The binder covered a largely hydrophobic, mostly helical surface of an Rrf2 family transcriptional regulator from a Planctomycetota bacterium. This surface joined residues near the target's N terminus to a long stretch near its C terminus, with charged side chains among the nonpolar ones. Structures and outcomes alike came from computation, and none was measured in an assay.

Target sequence: MSNGLFPQTVEYALRLMAHLAVAGRNGSLPSQDLAEATDIPLAYVSKVLRKLVVAGLLESQRGHGGGFRLAKSPSRISFAAIMEAVGYEPEPRACAFGQERCDSENPCLLHPAYAALKERFADWARNTTLTDVRRGTSGRYIL

Starting binder sequence: GAREVRRELRKLRRIIRKYFRKLRELAKEKDPKKIRREFKRINKQFMDEVDEFFKEFVRALAA

The predicted pose of the binder on its target:
């Protein structure tokens, strides 16, 4: 069900980018630190980080203690961009849950509902940035 | 963190399952005026719950 909206790779990418937005303020973080902080297997972390670098959302730093940092200001990194970087594509024939299509013999209330959910999700992803994540860490007054 | 994010994703699944259940129950109704009225109410409740999920999910990512 959540696979259609939040595949595991998308979840991991959002969590890694969120951690960098909050904890990586003063520099880069190595993949080992990111894996530990997020409790994501290191091999999977490395795979996701590479995709984010290729998409231009992260920079890989050379040298001792190398690591990863945001390549753009948090306000310029939308959730939609993160999702695209890791290959998120809405399923053309499936509902938002990744399930079977609507029953064609009943009123199609479910089909418009799925389309509306997908559009609401896409709109949210386009309009939510890593700045919104950092504001959430201050906690009490999210607009 | 990981636990907060997984908790919010479970809540989203429950929100969506409840919405499906209500729409399937509504599909049994035959009065077109009642169908339109109830569909609007069900959709409003669902969208309010989805909007709350979005806020909580962003907070969970930061935790």

The design was a 63-residue minibinder that met the target with two helices. All replacements were made in the binder, and each mutant was compared with the baseline, meaning the best design up to that point.

The first mutant combined Y19→H in helix 1 with A62→G in helix 2. The tyrosine had rested on target A113, and the alanine on target V133. Predicted affinity rose, and both replacements entered the baseline. H19 only grazed target A113 and G62 only grazed target V22 and V133, while binder V50 gained contact with target L117. The benefit may have come from a small resettling of the helices, but neither replacement was isolated.

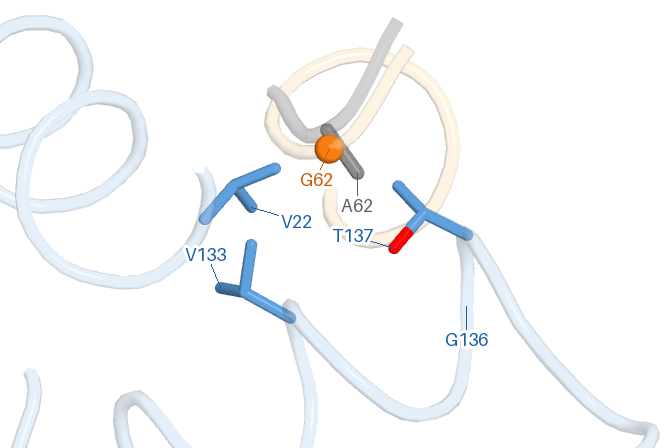
A62→G near target V22 and V133, with the old residue in gray, the new in orange and target residues in blue. In every panel, a dashed line is a polar contact in that particular model; the description keeps to bonds found in a majority of the models.

L23→Y and L61→H altered one leucine that lay against target L110 and another that nestled among target L14, R15, A18 and F79. The calculation disfavored the pair. Y23 kept target L110 and added F97, but H61 merely brushed target D132. The binder shifted, and its F53 and F57 left target F6. Polar histidine probably suited the leucine's hydrophobic site poorly, although the tyrosine may have contributed.

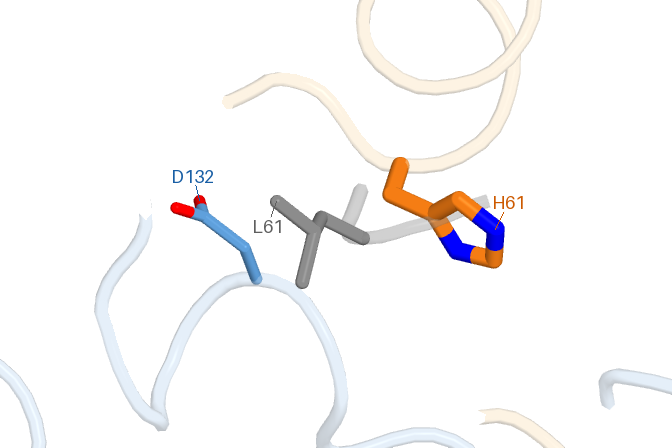
L61→H beside target D132, with the old binder laid onto the new pose.

In helix 1, V5→W and L9→F enlarged residues that had touched target E11 and R15, and target F6 and E11, respectively. This mutant was a much poorer predicted binder. W5 spread over target F6, E11, L14 and R15, and F9 met target N3 and F6, but binder V58 lost target F79. The added bulk may have displaced the neighboring end of helix 2.

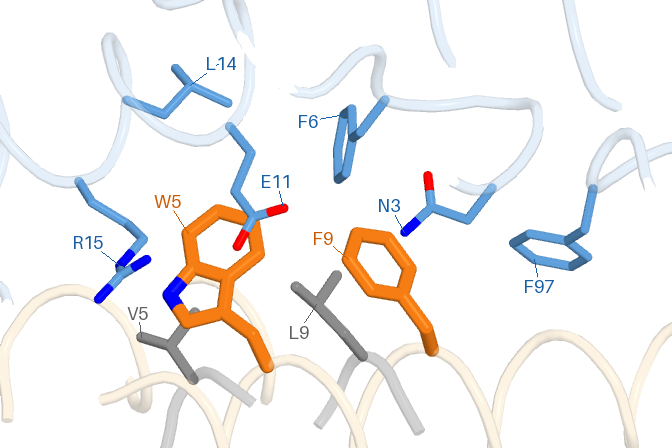
V5→W and L9→F with target N3, F6, E11, L14 and R15.

F54→I was paired with L61→R. The phenylalanine had lain against target R120, F121 and W124, and the leucine in its site by target L14 and F79. Predicted affinity fell steeply. No reliable binding arrangement emerged, so new contacts could not be assigned. Loss of aromatic packing and a charge in a mostly nonpolar site were both plausible causes.

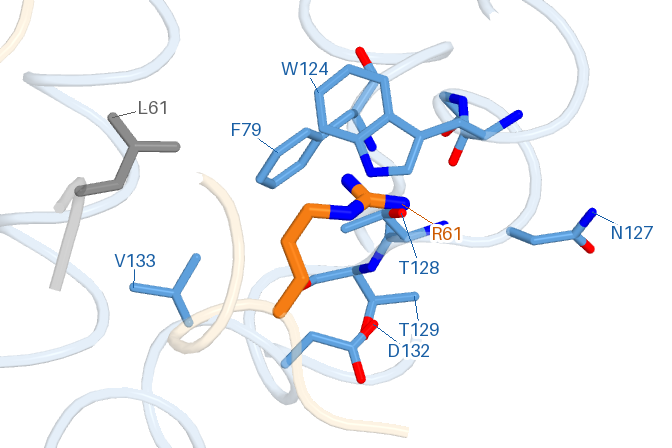
L61→R laid onto the earlier design's pose, near target F79, W124, D132 and V133.

K40→E reversed the charge of a helix 2 residue that had no persistent contact with the target. It was predicted to be neutral and was not retained. The glutamate also made no lasting contact, which probably explained the indifference.

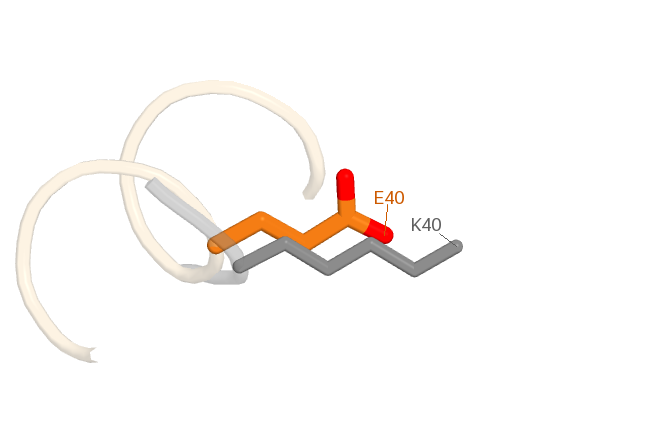
K40→E, with no target residue close enough to be drawn.

L9→M changed the leucine on target F6 and E11, and D51→S changed an aspartate that formed a salt bridge with target R120. Together they were predicted to be strongly deleterious. M9 kept only target F6, S51 made a hydrogen bond to target R120, and binder L12 and F53 both lost target F6. The missing charge pair, the looser packing around that ring, or both may have been responsible.

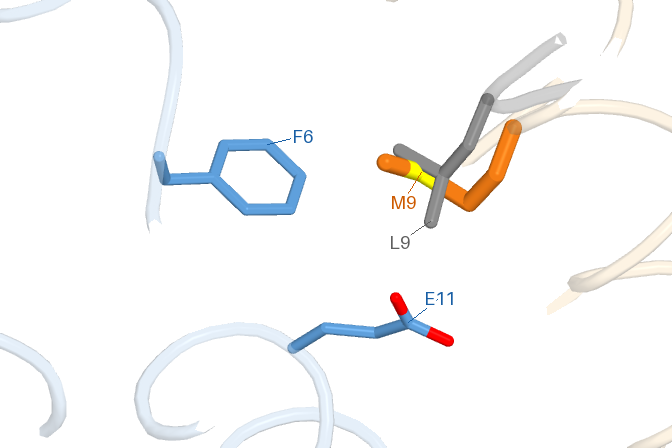
L9→M with target F6 and E11.

A2→S and R6→K modified the start of helix 1, where the alanine had skimmed target R15 and T38 and the arginine had sat near the like charge of target R15. Predicted affinity was essentially unchanged, and the baseline stood. S2 formed a hydrogen bond to target R15, while K6 lightly touched target E11, R15 and D39. A hydrogen bond at this edge may have offered little over one to water.

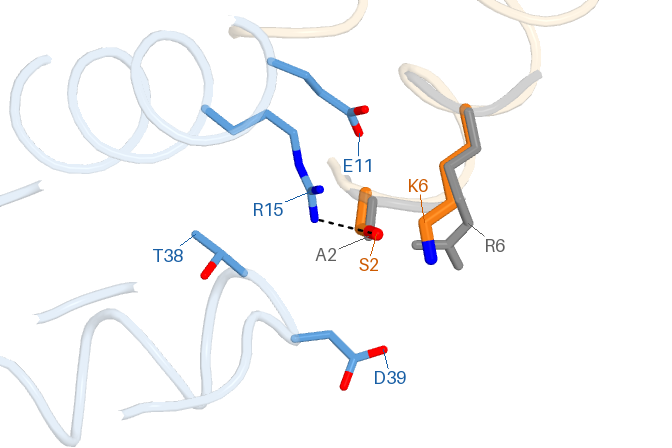
A2→S and R6→K with target E11, R15, T38 and D39.

V58→I added one carbon to a helix 2 side chain lodged among target F79, W124, D132 and V133. The calculation showed no clear preference, and valine stayed. I58 contacted target W124, T128 and D132, while binder F20 gained target A113 and binder L61 gained target V133. The larger residue apparently traded one set of contacts for a comparable one.

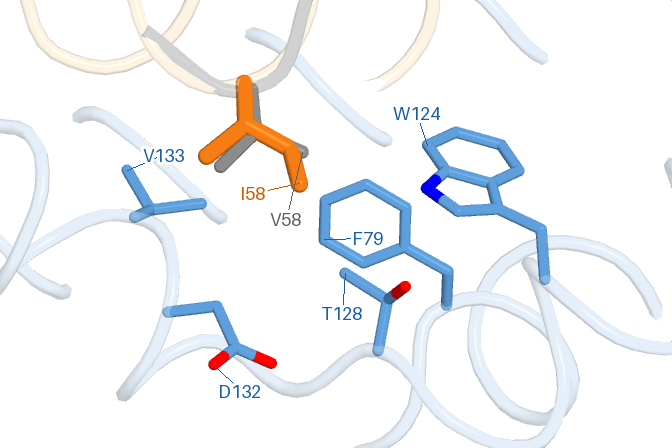
V58→I among target F79, W124, T128, D132 and V133.

V50→N and V58→S replaced the valine on target L117 and the valine among target F79, W124, D132 and V133. Predicted affinity dropped sharply. N50 remained on target L117 and S58 hydrogen-bonded to target W124, but the other packing at position 58 disappeared. Binder L12 and F53 also lost target F6, and binder F39 lost target L109. One hydrogen bond probably could not repay the loss of nonpolar surface, though the two positions were not separated.

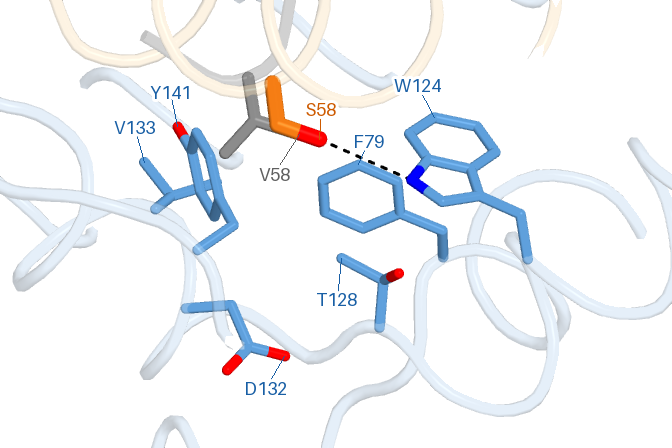
V58→S near target F79, W124, D132 and V133.

L12→F exchanged a helix 1 leucine that rested on target F6. The result was a better predicted binder and became the baseline. F12 touched both L5 and F6 of the target, while binder F20 gained target A113 and binder L61 gained target V133. The broader ring probably covered this hydrophobic loop more fully.

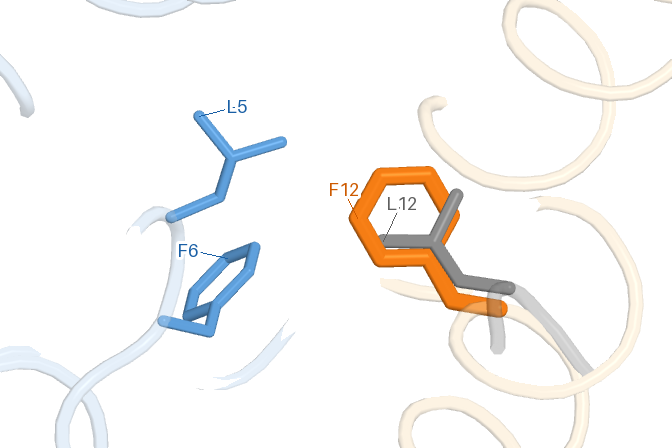
L12→F with target L5 and F6.

L9→F, now on its own, again altered the leucine on target F6 and E11. It was disfavored by the calculation. F9 kept both contacts and added target N3, but binder F12 lost target F6 and binder I16 lost target L117. A ring here may have crowded its neighbors off their sites, so that its own extra contact came at their expense.

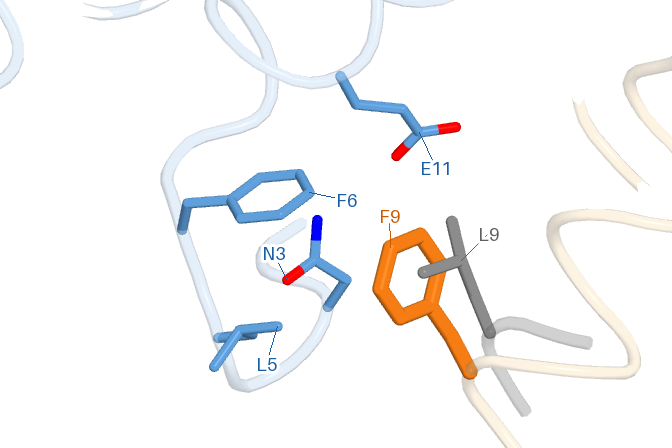
L9→F with target N3, L5, F6 and E11.

F20→I removed a helix 1 ring that lay among target F97, L110, A113 and Y114. Predicted affinity held about level, and the replacement was not carried forward. I20 retained target F97 and L110, which suggested that nonpolar contact with these two was sufficient here.

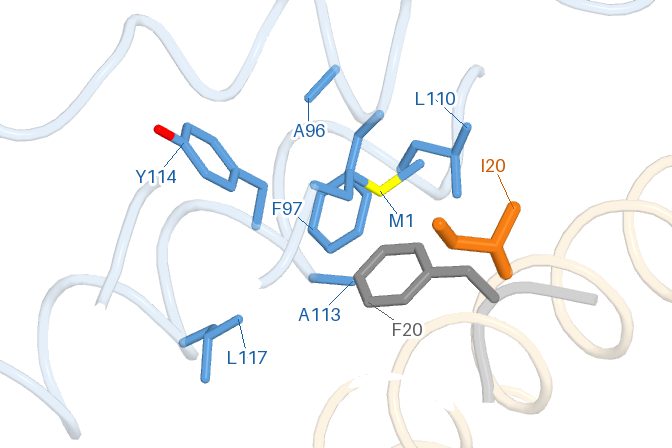
F20→I near target F97, L110, A113 and Y114.

F20→Y and F54→Y added a hydroxyl to that same ring and to the one against target R120, F121 and W124. The calculation heavily disfavored this mutant. Y20 kept only target L110, and Y54 exchanged target R120 for Y141. Binder F12, I16 and L26 lost target F6, L117 and L109, respectively. Either hydroxyl could have been costly to bury, unsettling helix 1 along its length.

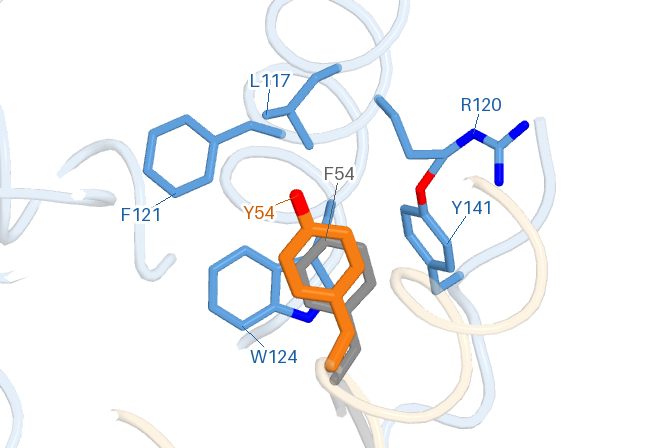
F54→Y with target R120, F121, W124 and Y141.

F20→M was then combined with F54→Y, again changing the rings by target F97 and by target W124. This too was a far poorer predicted binder. M20 touched only target F97, and Y54 kept target F121 and W124 without R120. Binder L9 and F12 lost target F6, and binder I16 lost target L117. Because position 20 had tolerated isoleucine, the shared F54→Y was the likelier cause, but it was never tested alone, and neither Y20 nor M20 held both target F97 and L110.

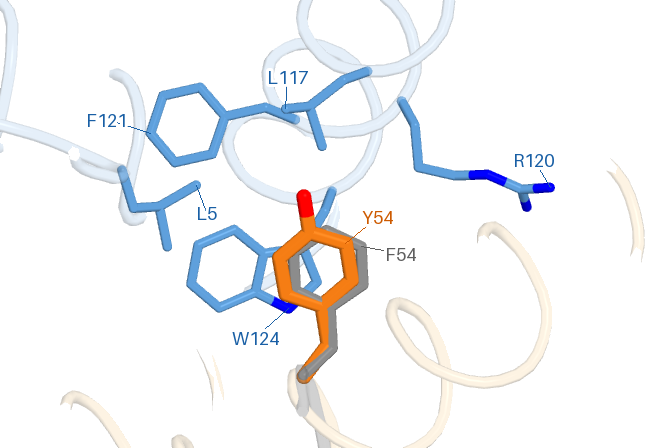
F54→Y with target L5, L117, R120, F121 and W124.

In helix 2, N43→L replaced an asparagine that grazed target A113, and K55→P a lysine that leaned on target S138. The pair was predicted to be beneficial and joined the baseline. L43 settled against target A113, while P55 scarcely reached target S138. Binder F12 and M47 gained target L117, and binder F39 gained target P112. Leucine plausibly extended the hydrophobic face, although proline, which tends to bend a helix, may also have adjusted the fit.

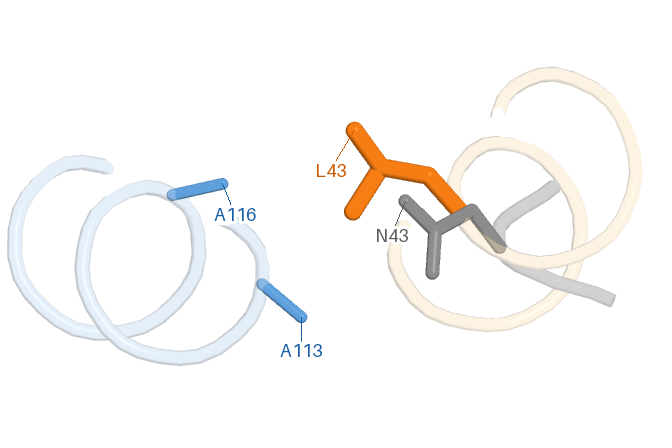
N43→L with target A113 and A116.

R17→H changed a helix 1 residue with no lasting target contact, and F53→L changed a helix 2 ring that lay on target F6. Predicted affinity fell. Neither new side chain engaged the target consistently, and binder F12 also lost target F6. The shorter leucine probably opened the aromatic cluster, though an indirect effect of the histidine was not excluded.

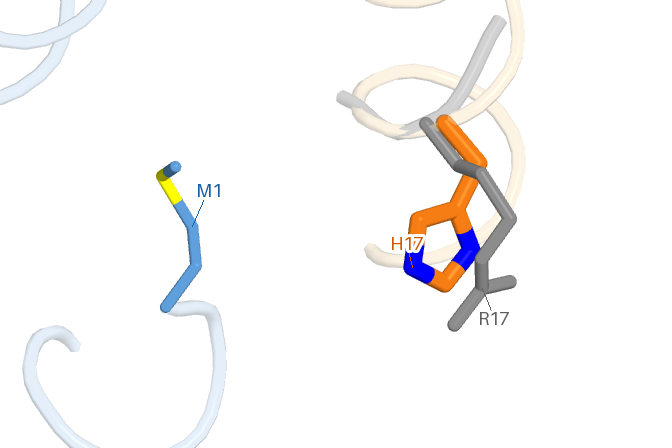
R17→H near target M1.

The best design overall carried L12→F, Y19→H, N43→L, K55→P and A62→G, and was a far better predicted binder than the starting design.

Final binder sequence: GAREVRRELRKFRRIIRKHFRKLRELAKEKDPKKIRREFKRILKQFMDEVDEFFPEFVRALGA

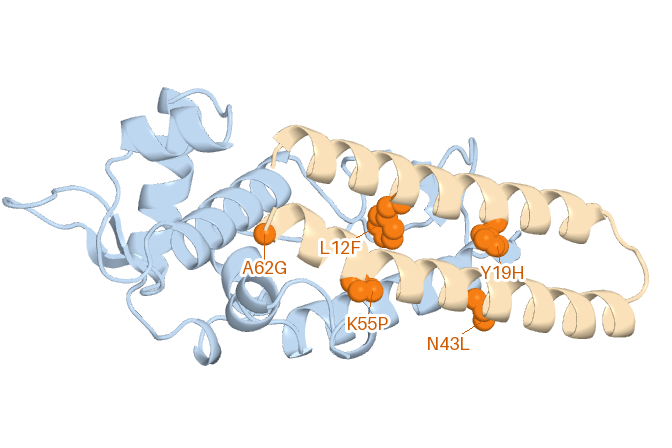
The final complex, with the target in pale blue, the binder in pale orange and side chains that differ from the start as orange spheres.

The predictions favored a continuous hydrophobic face across both binder helices. Around target L5 and F6, they preferred phenylalanine at binder position 12, the only replacement shown to help alone, alongside L9, F53 and F57. Loss of contact with target F6 recurred among the poorer predicted binders. Along target L109 to L117, the favored design presented nonpolar I16, F20, L23, F39, L43, M47 and V50, with isoleucine tolerated at position 20. Further along, it paired D51 with target R120, set F54 against target F121 and W124, and placed aliphatic V58 and L61 by target F79, with isoleucine also acceptable at 58. H19, L43, P55 and G62 were favored only as members of pairs.

The calculation argued against phenylalanine at binder position 9. On the less direct evidence of paired replacements, it also discouraged tryptophan at 5, leucine at 53, tyrosine or isoleucine at 54, loss of the charge at 51, and polar or charged side chains at 50, 58 and 61. The changes tried at peripheral positions 2, 6 and 40 made little predicted difference.